# Substitutions in a minibinder against methylglyoxal synthase

Target, methylglyoxal synthase: MKTIALVAHDKQKVNMAEWANKNRAILGKYNLVGTEGTCETVNSVTGLNIDPLGHGPDGGDIVIANEVLQGNIDLIIFMIDVRTPHGHEHDIQTLLRICVLKNVPIALNKRSAELMFSSEMMKEKD

Starting binder: SGEEAEEIARLRIRAAAEIDIKMRELGISAKEARAVLQELERRSPGMPAEMLEDFAWRIYRERLAQ

The predicted pose of the binder on its target:
Amino acid sequence: MKTIALVAHDKQKVNMAEWANKNRAILGKYNLVGTEGTCETVNSVTGLNIDPLGHGPDGGDIVIANEVLQGNIDLIIFMIDVRTPHGHEHDIQTLLRICVLKNVPIALNKRSAELMFSSEMMKEKD
Amino acid sequence: SGEEAEEIARLRIRAAAEIDIKMRELGISAKEARAVLQELERRSPGMPAEMLEDFAWRIYRERLAQ
């Protein structure tokens, strides 16, 4: 079964929850993982069962990047907040490089995630 | 209409996520925030999104009194 990672910076968690709820039927067909804070918020309001990969506010991007390197993640939805400095910009660039190397799709905003999930590959109900 | 129902559900999900975030920022545990939000969903069918936060805080205060 394919695995999707769901990650949202704090100010994007509402958008993630909304998007995930809209797409819960498709998401329910996959193993779902994410960072602790994203899992807590999205699971609480949607009833999805997203498994946390890391703990605390730091290092979540590195944990996800490591899982991509190991071949454990097939798709990433990572809703980034560019307005709030967090000091983790290098970790995001590392994740992006690894996604390119491993040919893992990554959506960095809600519109990209919506486009990916409208594709034939994601519409298993057909 | 189905479009109107989807919009109502969307607004309620956004409000619930904002409430969860506020609870977490105040130091309320993830377990307790989830319990409040589950009870909120059960007790608020049809309630407009803008009323959910006050009701969530009432639920939280009720749970503290137990």

Every structure and outcome here comes from computational prediction, not from measurement.

## Asp20Phe

In the starting design, our first template, Asp20 on the binder's first helix rests against target Thr41 and hydrogen-bonds to it. For the Asp20Phe mutant, predicted affinity improves greatly, and it becomes the template.

The ring gives up the hydrogen bond but spreads across target Glu40, Thr41 and Ser44. It probably buries more surface, and it also removes a negative charge near Glu40.

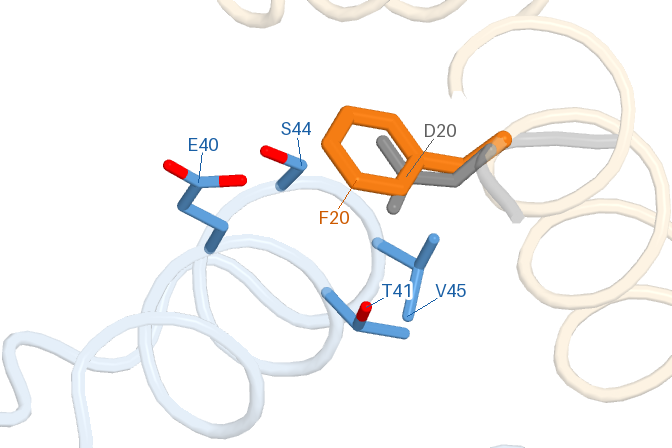
Asp20Phe beside target Glu40, Thr41, Ser44 and Val45, with the old side chain gray, the new one orange and target residues blue. Each close-up shows one of several predicted models, with close polar atoms joined by dashes; the discussion ignores those that don't recur across predictions.

## Ala30Val

Binder Ala30, on the second helix, touches target Glu40. I'd call Ala30Val about neutral for predicted binding, so the template stays.

Valine meets the same residue, and binder Leu37 settles against target Ser44, apparently without much benefit.

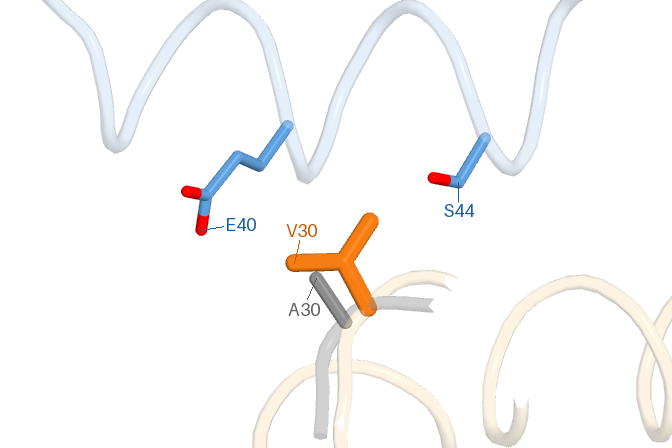
Ala30Val with target Glu40 and Ser44.

## Arg10Phe and Ile21Gln

On the first helix, binder Arg10 forms a salt bridge with target Glu18, while Ile21 lies against target Thr41. The predicted outcome for target engagement is a large loss, and the pair is dropped.

Phe10 still touches Glu18 but cannot pair with its charge. Gln21 reaches target Lys13 and hydrogen-bonds to Thr41 and the backbone of target Asp10. The lost salt bridge is a plausible cause, though burying a polar glutamine could also be costly.

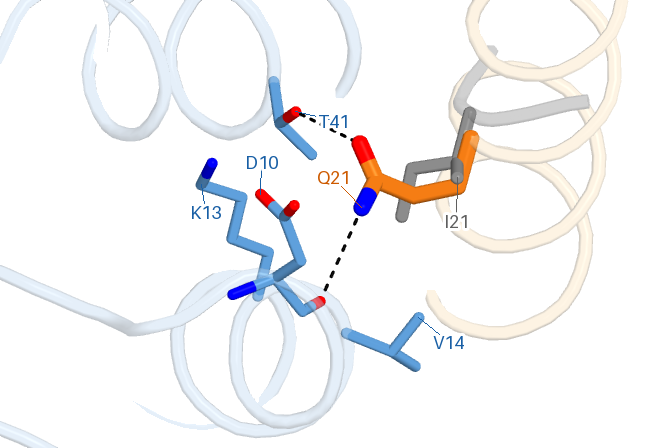
Ile21Gln with target Asp10, Lys13, Val14 and Thr41.

## Arg14Met and Leu37Asn

Binder Arg14, on the first helix, lies against target Val14, hydrogen-bonds to Asn15 and forms a salt bridge with Glu18. Leu37, on the second, only grazes target Ser44 and Val45. For this mutant, computed affinity declines, and the template stands.

Met14 keeps the packing but neither polar interaction, and Asn37 remains marginal. Binder Arg10 also loses its salt bridge, and binder Ile13 leaves target Ala17. Leaving target Glu18 without either charged partner may explain the decline, although neither substitution is tested alone.

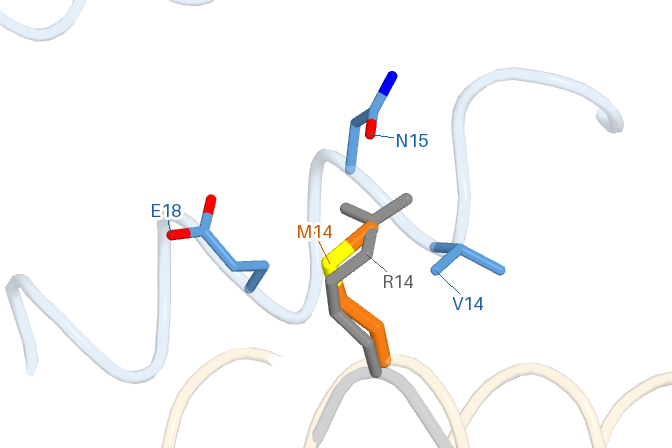
Arg14Met with target Val14, Asn15 and Glu18.

## Ala17Pro

Binder Ala17 sits within the first helix, tucked against target Val14 and Val45. I'd call Ala17Pro a heavy loser for predicted binding, and it is discarded.

The model cannot place this mutant reliably. Proline lacks the amide hydrogen needed for helical hydrogen bonding, so it probably distorts the helix that supplies most of the interface.

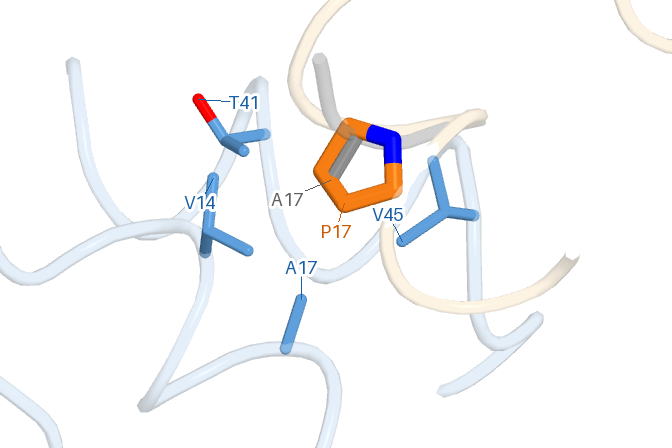
Ala17Pro with target Val14, Ala17, Thr41 and Val45.

## Phe20Val

Binder Phe20 covers target Glu40, Thr41 and Ser44. The modelled outcome of Phe20Val is a loss, so phenylalanine stays.

Of those three, valine reaches only Ser44. Binder Leu37 gains a contact there, but binder Ile13 and Ala17 lose theirs with target Ala17 and Val45, respectively. Being hydrophobic seems insufficient at this position without the reach to span the patch.

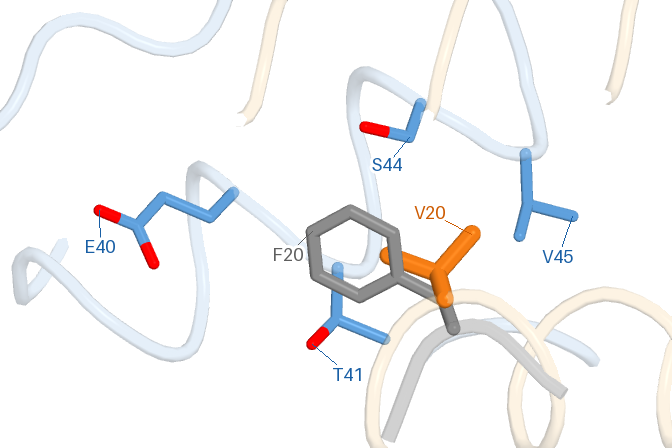
Phe20Val with target Glu40, Thr41, Ser44 and Val45.

## Ile13Thr, Ile21Thr and Arg34Leu

On the binder's first helix, Ile13 touches target Ala17 and Asn21, and Ile21 touches Thr41. Arg34, on the second helix, leans on target Ser44. For the triple mutant, predicted affinity falls steeply, and the template is unchanged.

No trustworthy arrangement of the complex emerges. Two smaller, polar threonines may strip away too much hydrophobic surface, but their effect cannot be separated from that of Arg34Leu.

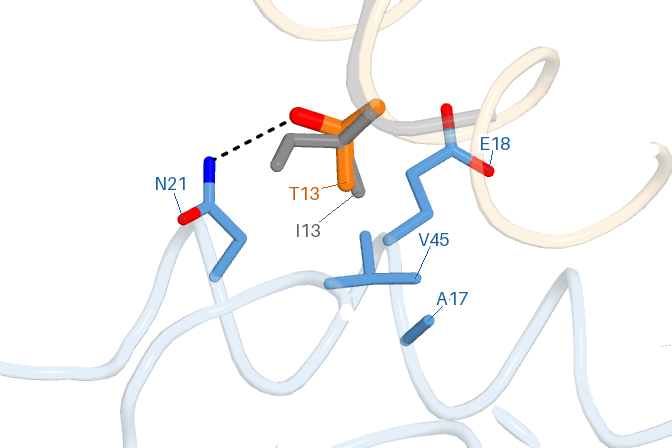
Ile13Thr with target Ala17, Glu18, Asn21 and Val45.

## Ala9Glu and Ala30Val

Binder Ala9, on the first helix, has no consistent partner on the target, while Ala30 touches target Glu40. I'd call this pair a winner for predicted binding, and both substitutions enter the template.

Glu9 is long enough to hydrogen-bond to target Asn21. Val30 stays on Glu40, and binder Leu37 again meets target Ser44. Because Ala30Val alone is neutral on the same template, the gain probably comes from Glu9, perhaps with help from the valine.

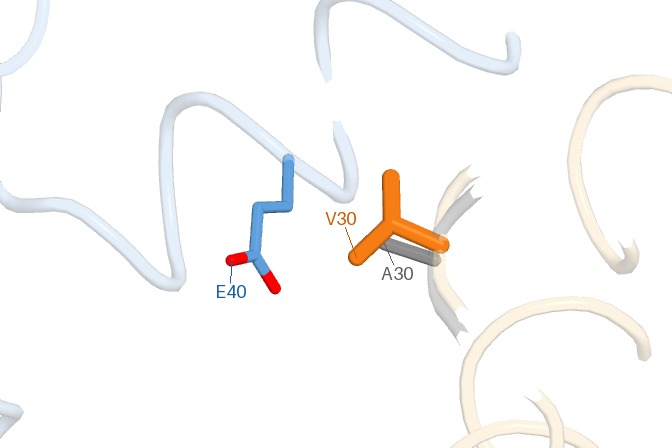
Ala30Val with target Glu40.

## Glu9Gln and Arg34Ile

Binder Glu9 hydrogen-bonds to target Asn21, and Arg34 now both touches and hydrogen-bonds to target Ser44. The computed outcome for engagement is a loss, and neither substitution is kept.

Gln9 hardly reaches Asn21, Ile34 offers Ser44 only nonpolar contact, and binder Leu37 slips away from that serine. Two hydrogen bonds disappear together, and either could matter.

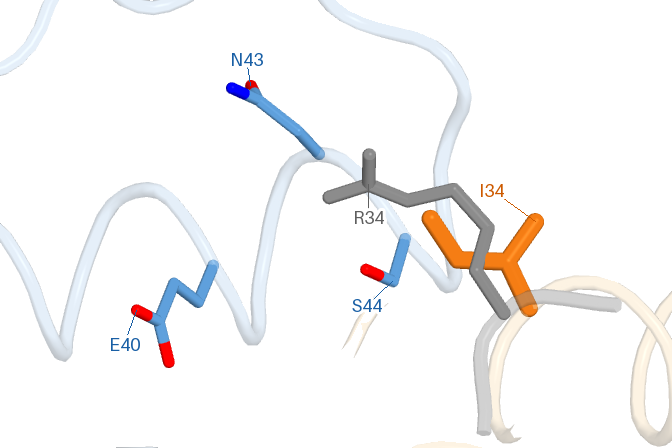
Arg34Ile with target Glu40, Asn43 and Ser44.

## Arg14Met and Arg24Tyr

Both binder arginines lie on the first helix. Arg14 engages target Val14, Asn15 and Glu18, while Arg24 forms a salt bridge with target Glu40. For this mutant, expected affinity drops sharply, so both arginines stay.

The prediction settles on no dependable binding mode. Removing charged partners from two separate target glutamates plausibly leaves the helix poorly anchored.

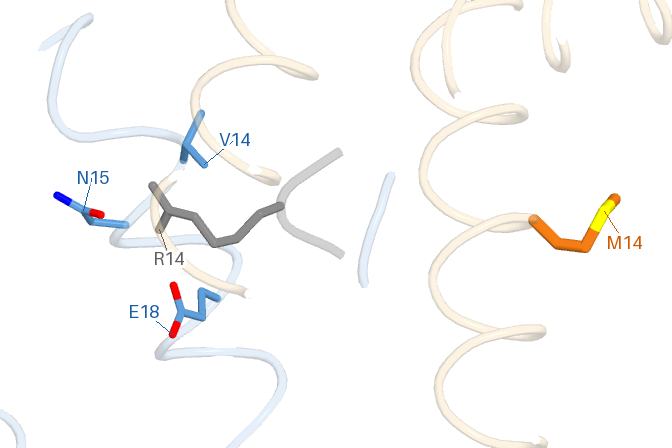
Arg14Met, overlaid on the template's pose, with target Val14, Asn15 and Glu18.

## Glu9His and Val30Ile

Binder Glu9 bonds to target Asn21, and Val30 rests on target Glu40. I'd call this combination a loser for modelled binding, and it is set aside.

His9 preserves the hydrogen bond and Ile30 preserves the packing, while binder Ile13 loses touch with target Ala17. The contacts offer little explanation beyond that.

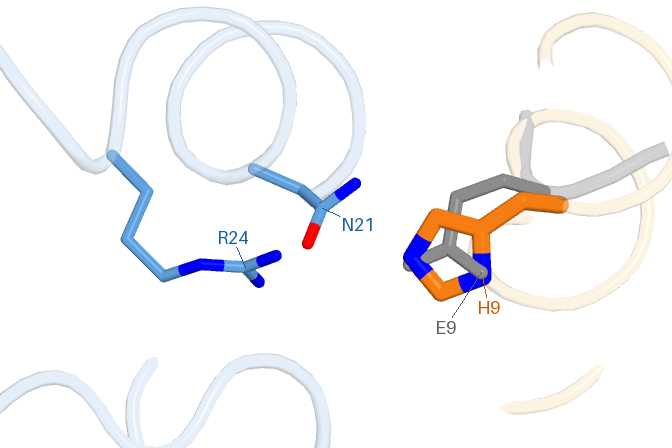
Glu9His with target Asn21 and Arg24.

## Arg10Asp, Arg14Lys and Phe20Gln

Binder Arg10 and Arg14 both pair with target Glu18, Arg14 also bonds to Asn15, and Phe20 spans target Glu40, Thr41 and Ser44. The predicted outcome is a severe loss, and the template holds.

Asp10 puts a negative charge beside target Glu18. Lys14, although positive, reproduces neither the salt bridge nor the hydrogen bond. Gln20 bonds to Thr41 but leaves Glu40. Elsewhere, binder Glu18 loses target Val14, and binder Arg34 loses its bond to Ser44. Charge repulsion and reduced packing may both contribute.

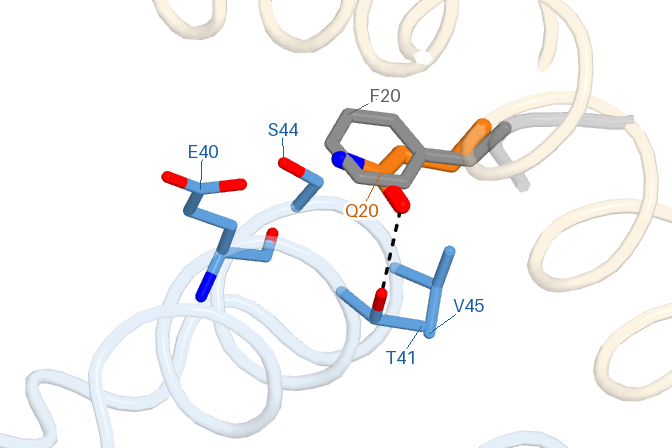
Phe20Gln with target Glu40, Thr41, Ser44 and Val45.

## Arg10Asp and Phe20Lys

These substitutions replace the binder's Arg10, paired with target Glu18, and its ring over target Glu40, Thr41 and Ser44. For this mutant, computed affinity declines greatly, and it is not carried forward.

The binder's position is too uncertain to read contacts from. Lysine might in principle pair with Glu40, but any such benefit seems outweighed by losing the ring, reversing the charge at position 10, or both.

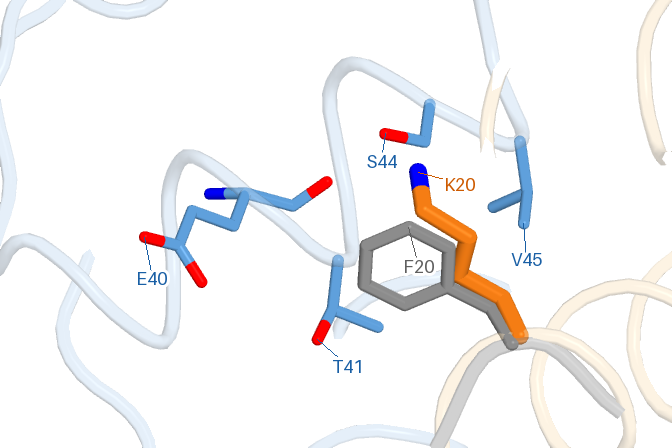
Phe20Lys, superimposed on the template's pose, with target Glu40, Thr41, Ser44 and Val45.

## Leu37Tyr

Binder Leu37 rests against target Ser44. I'd call Leu37Tyr a major loser for predicted binding, so leucine remains.

Tyrosine touches both Ser44 and target Val45 and hydrogen-bonds to the latter's backbone. These added contacts do not explain the result. The bulky ring may strain the fit, and more contacts need not mean a better design.

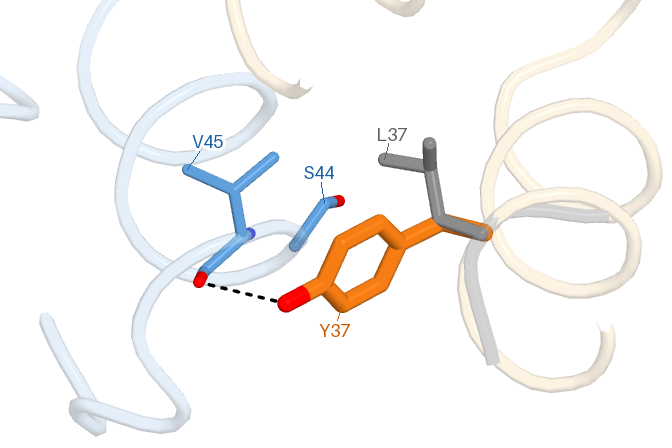
Leu37Tyr with target Ser44 and Val45.

## Ile21Leu, Arg34Gln and Arg58Glu

Binder Ile21 touches target Thr41, and Arg34 touches and hydrogen-bonds to target Ser44. Arg58, on the binder's third helix, makes no lasting target contact. The predicted outcome for engagement is an improvement, and all three join the template.

Leu21 reaches target Lys13 as well as Thr41, Gln34 retains the bond to Ser44, and Glu58 has no steady partner either. Leucine's wider nonpolar contact could help, as could the shift in overall charge, but no mutant isolates the cause.

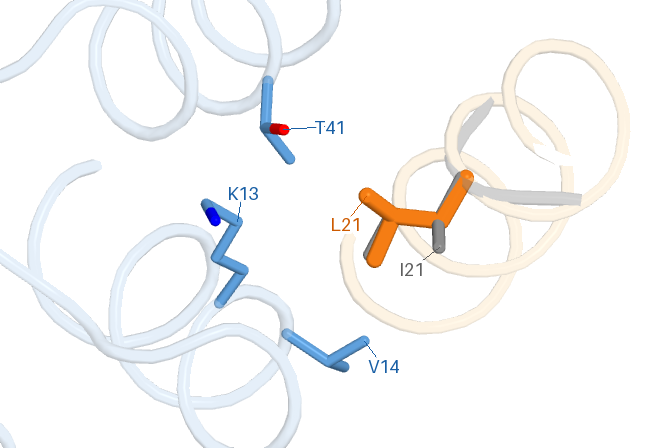
Ile21Leu with target Lys13, Val14 and Thr41.

## Glu18Ile, Leu21Ala and Val30Ala

Binder Glu18, on the first helix, lies against target Val14. Leu21 touches target Lys13 and Thr41, and Val30 touches target Glu40. For this mutant, predicted affinity declines, and the template is retained.

Ile18 only brushes Val14 and Ala21 loses steady contact, while Ala30 still meets Glu40. Binder Ala17 also leaves target Val45, and Gln34 loses its hydrogen bond. Thinner packing along the first helix is a likely contributor.

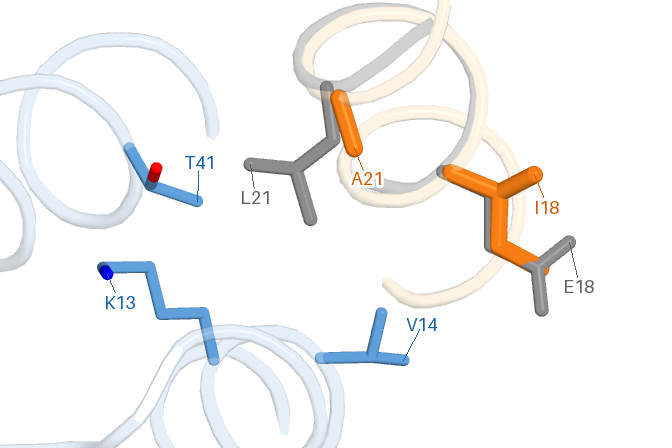
Leu21Ala and Glu18Ile with target Lys13, Val14 and Thr41.

## The resulting design

The best design carries Ala9Glu, Asp20Phe, Ile21Leu, Ala30Val, Arg34Gln and Arg58Glu. Its predicted binding is far better than the starting binder's, and its interface is modelled with confidence.

Final binder: SGEEAEEIERLRIRAAAEIFLKMRELGISVKEAQAVLQELERRSPGMPAEMLEDFAWEIYRERLAQ

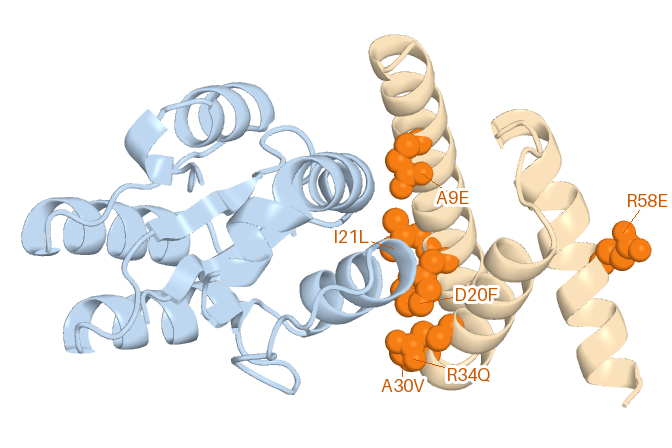
The whole final complex, with the target pale blue, the binder pale orange and side chains that differ from the start as orange spheres.

## What this target wants

The predictions favor an unbroken first helix with a nonpolar center. The clearest preference is for a large hydrophobic side chain at binder position 20, with phenylalanine covering target Glu40, Thr41 and Ser44. Nearby, binder Ile13, Ala16 and Ala17 gather around target Val45, and Leu21 meets target Lys13 and Thr41.

Around that center, the favored designs place arginines at binder positions 10 and 14 for target Glu18 and at 24 for Glu40, with glutamate at 9 for target Asn21. On the second helix, they pair a hydrogen-bonding residue at 34 with leucine at 37, both facing target Ser44, while position 30 accepts alanine or valine. Much of this evidence comes from combined substitutions, so individual preferences are tentative.

The predictions argue against proline at 17, valine or aspartate at 20 and tyrosine at 37. Less directly, they disfavor shrinking the residues at 13 and 21, removing the arginines that face target glutamates, and placing a negative charge beside target Glu18.